Side-chain requirements for a nanobody against a YolD-like protein

A binder that covers a partly hydrophobic, partly polar surface has two chemical tasks. It must fit closely against the nonpolar side chains, and it must offer partners to the polar groups that lose their water on being covered. The site considered here, on a YolD-like family protein from Bacillota, poses both tasks, since its helices and the neighboring strand and loop residues mix hydrocarbon with amides, hydroxyls and charges. The structures and binding outcomes described below are all computed predictions, and none has been measured.

The target sequence, which may be one domain of the protein, is: MKEEDRGMKKWAPYKSLIEQGAALNKLRYQKNKIEKPKISNERAEEINSILSFYDNETLAIKYFKDGYLYWIEGKLDKIDPLFKCLEINKHTIAFKDIIEVIKK

The starting binder, a nanobody of 125 residues, is: QVQLVESGGGSVQAGGSLRLSCAASGYTSSLDVLGWFRQAPGKEREGVAALNTVFGGTYYADSVKGRFTVSLDNAKNTVYLQMNSLKPEDTALYYCAASTNALVNLDNPDKWDYWGQGTQVTVSA

Predicted complex (target, then binder):
């Protein structure tokens, strides 16, 4: 998050302007949410293949969370096909939220 | 218990079409992958087509791409295999399969949980 210059305060001797700034940031966060992208058949097949035959490679994983896309990189600590999730660098990612997987 | 019942098999001349159906009962909301395998006499069972509801997408063996289409009717809990432009090489016993394991695919048949009894498809020259 890029922040405004904290040295540029006007008539705000109380916390009300800080509280208004936090409320505006929350509104921007909500307004900037996207829908979960659809992935192609080819992408879905590649994701399934990489995870099914995982052999301790380092992966970069693009995933969707609460309206935003993120990347995370590392080796998988756990793959749970029954609960449909994986663990990477202490993050748990549901299979349904995976958008892209790249072998490194 | 999940039960898979195939129908729609039969005999057809080369170039013809058939539509296989597989009705799933007993537990359908947790079937993450549904698909079709086939086994010709003297050959090993091979994957034909699959649909994954977790990652999305439809998967096909190279030998059937462009000719076969797998689809799912959620209202009837039924998976279909539309087989067009049939060849004698497509003659086989066709099995419906399903799994609660989201990582099964056409290349790991031993990991699929549920199997139908099979329906014969015969394609004459």
């Amino acid at each position: 998050m890029k922040e405004e210059d904290r040295g540029m305060k006007k008539w705000a001797p109380y916390k009300s302007l800080i509280e208004q700034g936090a409320a505006l940031n929350k509104l921007r966060y909500q307004k900037n949410k996207i829908e979960k992208p659809k992935i192609s058949n080819e992408r879905a097949e590649e994701i399934n293949s990489i995870l099914s035959f995982y052999d301790n490679e380092t992966l970069a994983i693009k995933y969707f969370k609460d309206g935003y896309l993120y990347w995370i990189e590392g080796k998988l600590d756990k793959i749970d096909p029954l609960f449909k999730c994986l663990e990477i660098n202490k993050h748990t990612i549901a299979f349904k939220d995976i958008i892209e997987v790249i072998k490194k | 218990q999940v039960q898979l019942v195939e129908s729609g098999g039969g005999s057809v001349q080369a170039g013809g079409s058939l539509r296989l159906s597989c009705a799933a009962s007993g537990y359908t909301s947790s079937l993450d992958v549904l698909g079709w395998f086939r086994q010709a006499p003297g050959k090993e069972r091979e994957g034909v087509a699959a649909l994954n509801t977790v990652f999305g997408g439809t998967y096909y063996a190279d030998s059937v791409k462009g000719r076969f289409t797998v689809s799912l009717d959620n209202a009837k809990n039924t998976v279909y295999l539309q087989m067009n432009s049939l060849k004698p090489e497509d003659t086989a016993l066709y099995y419906c399969a399903a799994s609660t394991n989201a990582l099964v695919n056409l290349d790991n048949p031993d990991k699929w949980d549920y199997w139908g009894q099979g329906t014969q498809v015969t394609v004459s020259a």

Residues are numbered sequentially along each chain, without an antibody numbering scheme. In the starting model, the binder's CDR2 lies along the target helix bearing N41, A44, E45 and N48, and reaches the target's L51 and F95. CDR3 meets the same two hydrophobic residues and hydrogen bonds to the target's N48 and S52, while CDR1 forms a salt bridge with the target's K84. Every mutation is in the binder, and each variant is built on the best design so far and compared with it.

The first variant carries L103F in CDR3. The original leucine rests against the target's L51, P81 and F95 and makes a backbone hydrogen bond to S52. The mutation is computed to be strongly unfavorable, and the variant cannot be placed on the target with confidence. Phenylalanine is also hydrophobic, so the likely difficulty is shape, with a broad, rigid ring fitting poorly where a branched chain sat.

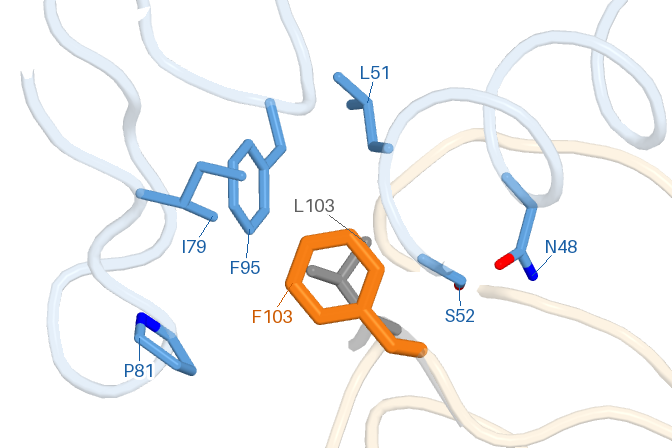
L103F near the target's L51, S52, P81 and F95, with the old side chain in gray, the new one in orange and target residues in blue. The close-ups each come from a single predicted structure, whose polar contacts are dashed; the text goes by what most predictions agree on, which may be fewer bonds.

F55W alters a CDR2 phenylalanine that lies against the target's I47, N48, L51 and F95. This substitution is computed to be essentially neutral and is not kept. Tryptophan retains those contacts and adds a hydrogen bond to the backbone of F95. Elsewhere, the binder's L103 gains contact with S52, while its V54 loses contact with K84. The position apparently has room for a larger aromatic ring, but the gains and losses may cancel.

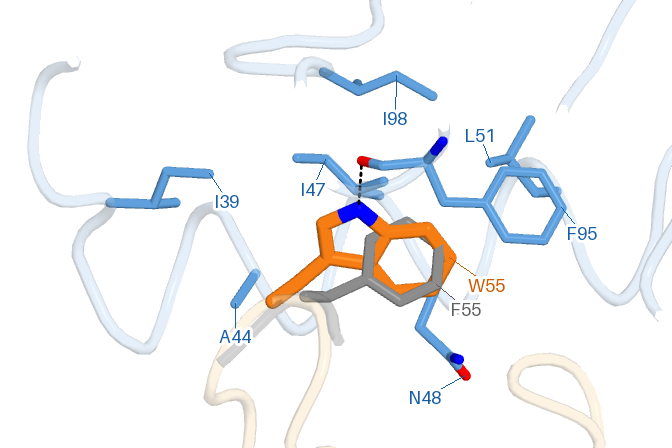
F55W among the target's I47, N48, L51 and F95.

G57D places a carboxylate at a CDR2 glycine that only grazes the target's N41. The result is computed to be highly unfavorable, with no reliable model of the complex. Aspartate may be too large for the space beside the helix, or its charge may be partly buried without a partner.

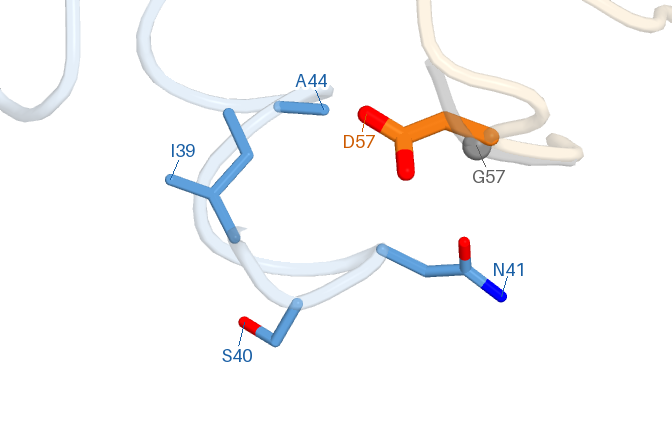
G57D laid onto the earlier design's pose, beside the target's I39, S40, N41 and A44.

In CDR3, A102L enlarges an alanine that touches the target's F95 and hydrogen bonds through the backbone to N48. This too is computed to be very unfavorable, and the binding arrangement becomes uncertain. A methyl group may be about all that fits here, so that added bulk pushes the loop away from the target.

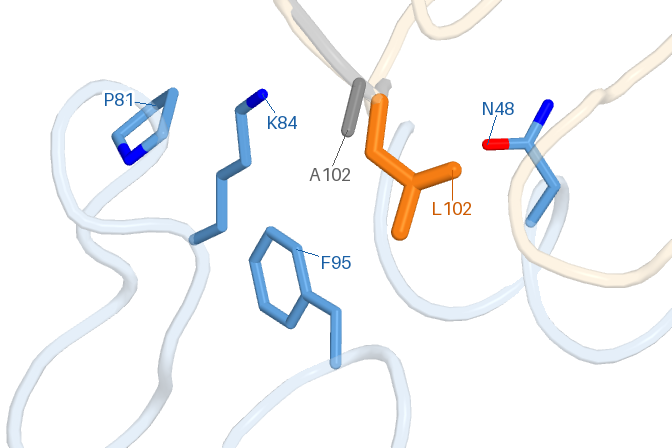
A102L with the target's N48, P81, K84 and F95.

N105G and N108R are introduced together in CDR3. The binder's N105 hydrogen bonds to the target's N48 and S52, whereas N108 has only marginal contact with S52. The pair is computed to be unfavorable, and no dependable pose emerges. Removing the amide at 105 and loosening the loop with glycine is a plausible cause, but the arriving arginine could also be responsible.

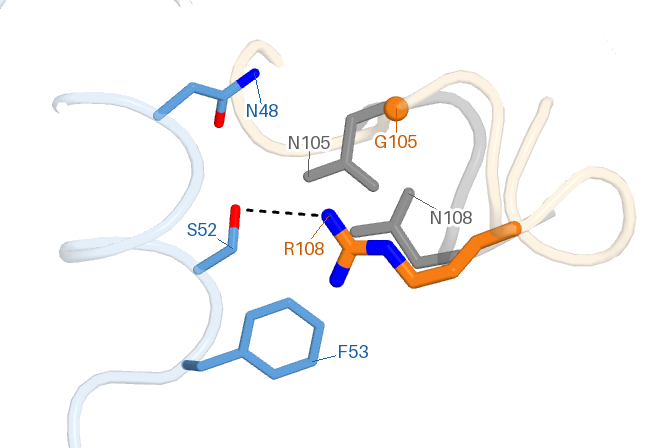
N105G and N108R near the target's N48, S52 and F53.

Another variant combines D32N in CDR1 with N101D in CDR3. D32 lies against the target's K84 and forms the salt bridge with it, and N101 lightly brushes P81. Together the mutations are computed to be strongly unfavorable, leaving the position of the binder unresolved. Asparagine cannot supply the charge that pairs with the lysine, and the new aspartate would sit near a nonpolar proline. Either change might account for the result.

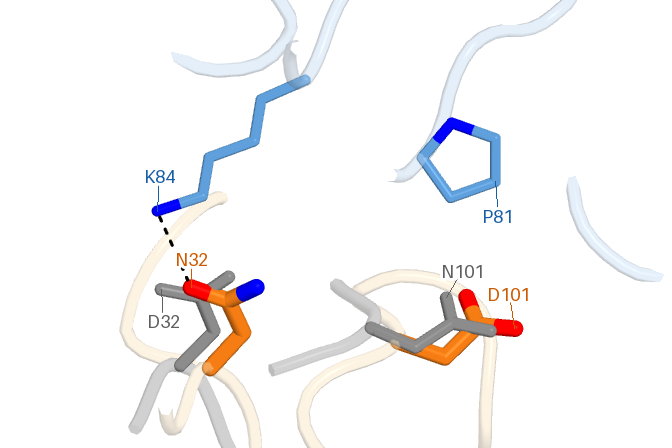
D32N and N101D with the target's P81 and K84.

L103S returns to the leucine that contacts the target's L51, P81 and F95, this time substituting a small polar residue. Serine is computed to be highly unfavorable and yields no credible complex. It probably leaves the hydrophobic patch poorly covered. Taken with L103F, this suggests that the position needs both the nonpolar character and the particular shape of leucine.

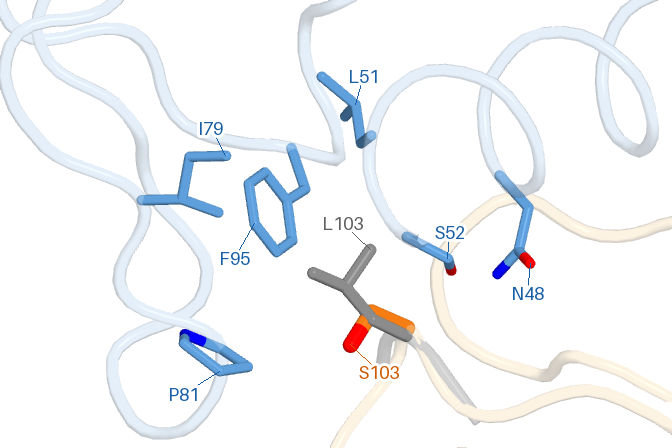
L103S laid onto the earlier design's pose, near the target's L51, S52, P81 and F95.

Y59S in CDR2 is paired with V104T in CDR3. The tyrosine lies over the target's A44 and E45 and hydrogen bonds to the backbone of A44, while the valine scarcely reaches N48. This combination is computed to be strongly favorable and becomes the best design so far. S59 keeps contact with E45, T104 makes a backbone hydrogen bond to N48, and the binder's L103 now also presses against S52. Removing the large ring may let the binder settle more closely on the helix, and threonine offers a valine-like shape better suited to polar surroundings. The two contributions cannot be separated here.

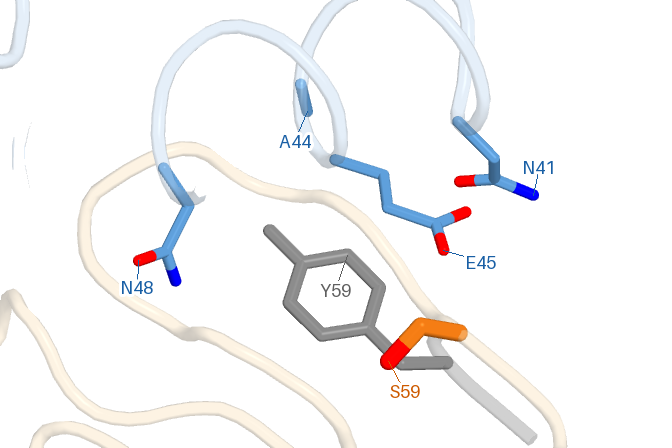
Y59S beside the target's N41, A44, E45 and N48.

On this new background, N101H replaces a CDR3 asparagine that now rests on the target's P81. The change is computed to be unfavorable. Histidine reaches L82 as well as P81, and the binder's L103 makes contact with P81, but its N108 loses contact with the target's F53. The ring may shift the loop at the expense of its other end, although the contacts alone do not clearly explain the decline.

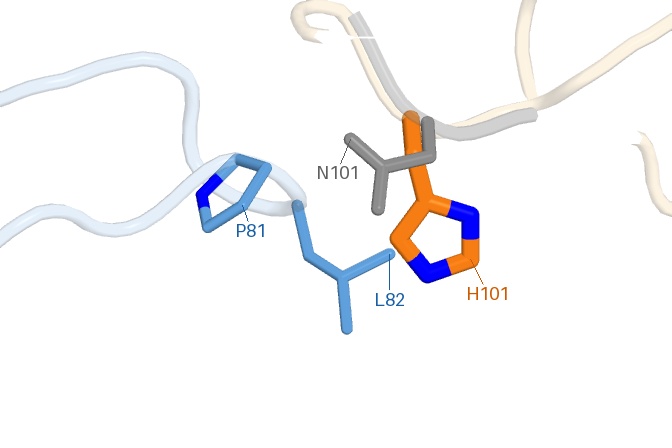
N101H next to the target's P81 and L82.

A102T and L103M change adjacent CDR3 residues. The alanine touches the target's F95, and the leucine contacts L51, S52 and F95 while keeping its backbone hydrogen bond to S52. The double mutation is computed to be very unfavorable, and its placement on the target is unreliable. Threonine adds branching and a hydroxyl, and methionine trades a compact branch for a flexible chain. Neither can be blamed individually, but the result agrees with the earlier signs of a tight fit at both positions.

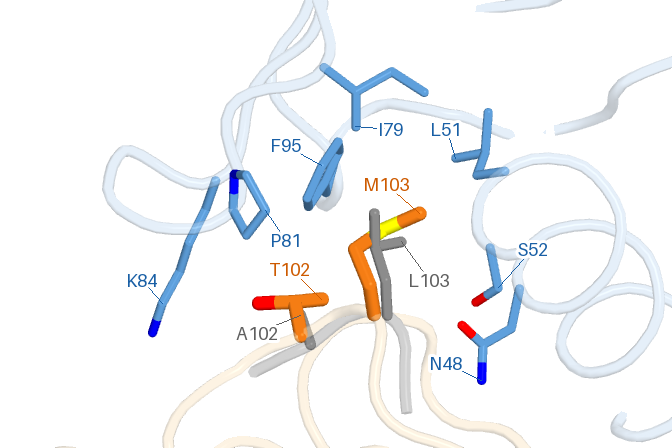
L103M and A102T near the target's N48, L51, S52, P81 and F95.

S59F puts an aromatic ring in place of the CDR2 serine that contacts the target's E45. It is computed to be strongly unfavorable. Phenylalanine lies against both A44 and E45, yet contacts are lost elsewhere: the binder's F55 leaves N48, N105 loses its hydrogen bond to S52, and D107 leaves F53. A ring here seems to prop the binder away from the rest of the site. This supports the inference that removing tyrosine contributed to the earlier gain.

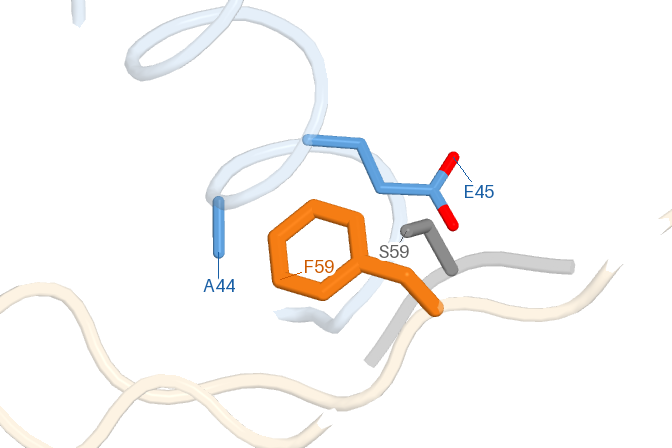
S59F against the target's A44 and E45.

G56D introduces aspartate at a CDR2 glycine that has only glancing contact with the target's A44. The mutation is computed to be favorable, and this variant becomes the best design so far. D56 merely skims N41 and forms no new hydrogen bond or salt bridge with the target, so the contacts do not explain the improvement. An effect on loop conformation is possible.

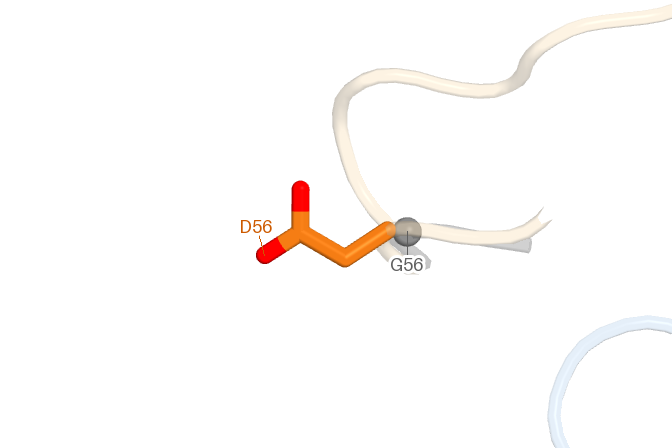
G56D, with no target residue close enough to be drawn.

F55H exchanges the phenylalanine set against the target's I47, N48, L51 and F95 for a smaller, more polar ring. Histidine is computed to be highly unfavorable, and the model no longer settles on a confident pose. Since tryptophan was tolerated, the requirement appears to be a large hydrophobic surface, which an imidazole ring does not provide.

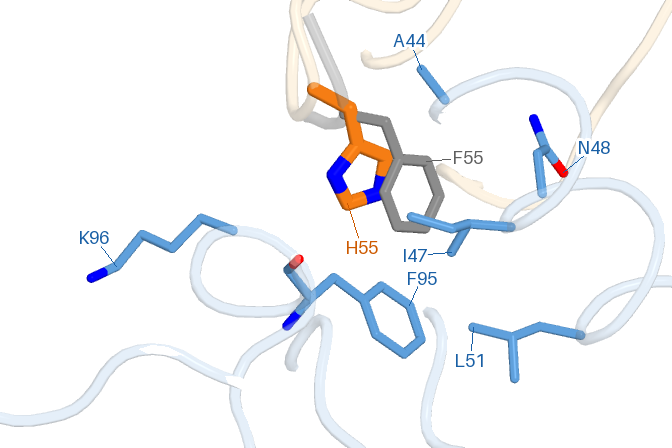
F55H laid onto the earlier design's pose, among the target's I47, N48, L51 and F95.

N108L alters a CDR3 asparagine that now lies against the target's F53. Although it offers a nonpolar partner to an aromatic residue, it is computed to be unfavorable. Leucine keeps the F53 contact, and the binder's A102 gains a backbone hydrogen bond to N48, so the contacts give no evident reason for the loss. The amide may help shape the loop or suit a partly exposed position.

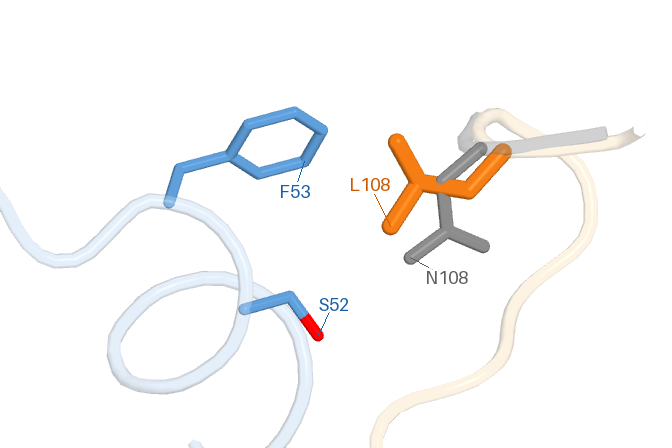
N108L near the target's S52 and F53.

T58D in CDR2 is combined with L103F in CDR3. The threonine hydrogen bonds to the target's N41 through both backbone and side chain, and the leucine sits against L51, S52 and F95. This variant is computed to be very unfavorable and has no trustworthy docked structure. L103F alone was similarly damaging on the starting design, so little can be concluded about aspartate at 58.

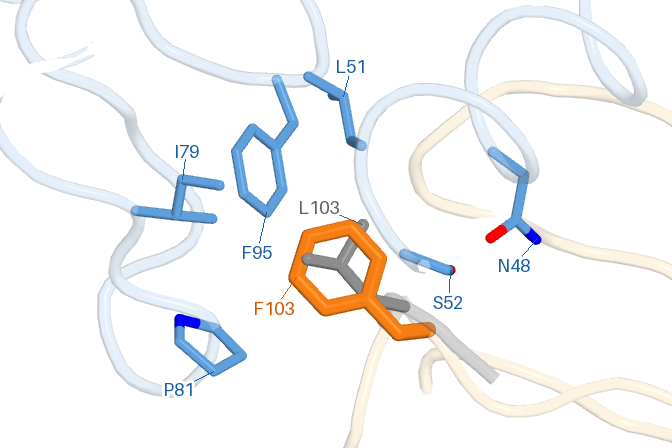
L103F with the target's L51, S52, P81 and F95.

D32Y and F55P replace, respectively, the CDR1 aspartate paired with the target's K84 and the CDR2 ring that covers I47, N48, L51 and F95. The outcome is computed to be strongly unfavorable, again without a well-defined complex. Tyrosine removes the charge pairing, and proline both reduces the hydrophobic surface and constrains the backbone. Their separate costs are unknown.

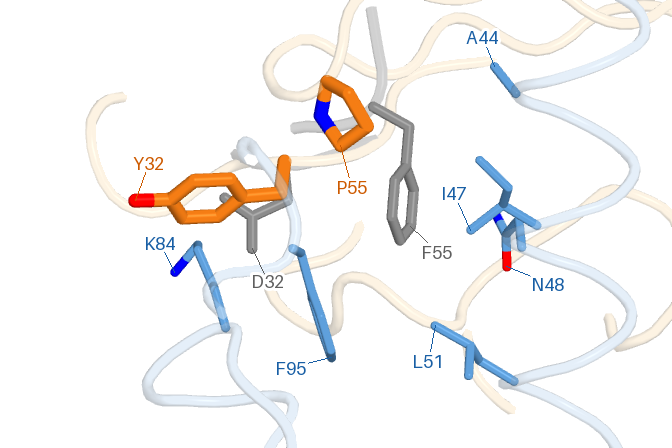
F55P and D32Y laid onto the earlier design's pose, near the target's I47, L51, K84 and F95.

G57A adds a methyl group to the CDR2 glycine, which at this stage lightly touches the target's N41 and A44. Alanine is computed to be favorable and is retained. It packs against A44, and the binder's S59 exchanges its packing contact with E45 for a hydrogen bond, although N105 loses its hydrogen bond to N48. Given the earlier result with G57D, the space beside the helix seems to suit a small nonpolar group but not a larger, charged one.

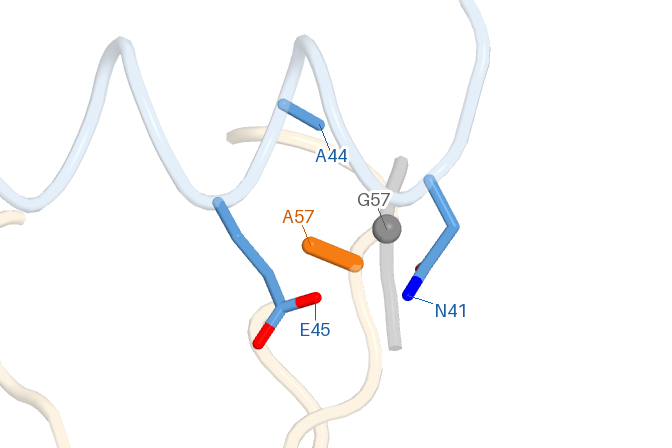
G57A beside the target's N41, A44 and E45.

The best design overall therefore carries G56D, G57A, Y59S and V104T. It is computed to be far more favorable than the starting nanobody, and its interface is predicted with confidence.

Its sequence is: QVQLVESGGGSVQAGGSLRLSCAASGYTSSLDVLGWFRQAPGKEREGVAALNTVFDATSYADSVKGRFTVSLDNAKNTVYLQMNSLKPEDTALYYCAASTNALTNLDNPDKWDYWGQGTQVTVSA

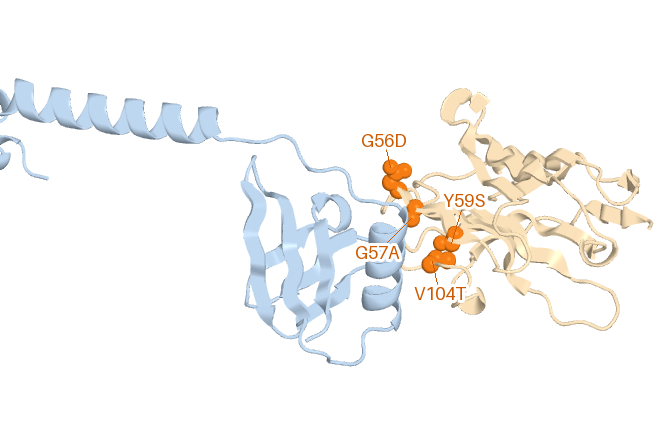
The final complex, with the target in pale blue, the binder in pale orange and the side chains that differ from the start as orange spheres.

The predictions favor a binder that covers the hydrophobic patch around the target's L51 and F95 with closely fitted side chains: phenylalanine or tryptophan at binder position 55, leucine at 103 and a small alanine at 102. Around this core, the best model pairs the binder's D32 with K84, T58 with N41 and N105 with S52, although these residues were changed only alongside others and their individual importance is less certain. Along the target helix, small residues are preferred, with alanine at 57 against A44 and serine at 59 next to E45. Threonine at 104 accompanies the largest gain, aspartate at 56 helps for reasons the contacts do not reveal, and asparagine fares better than histidine at 101 or leucine at 108. The predictions disfavor phenylalanine or serine at 103, added bulk at 102, histidine at 55, aspartate at 57 and an aromatic ring at 59, where extra local contact appears to cost the fit of the wider interface.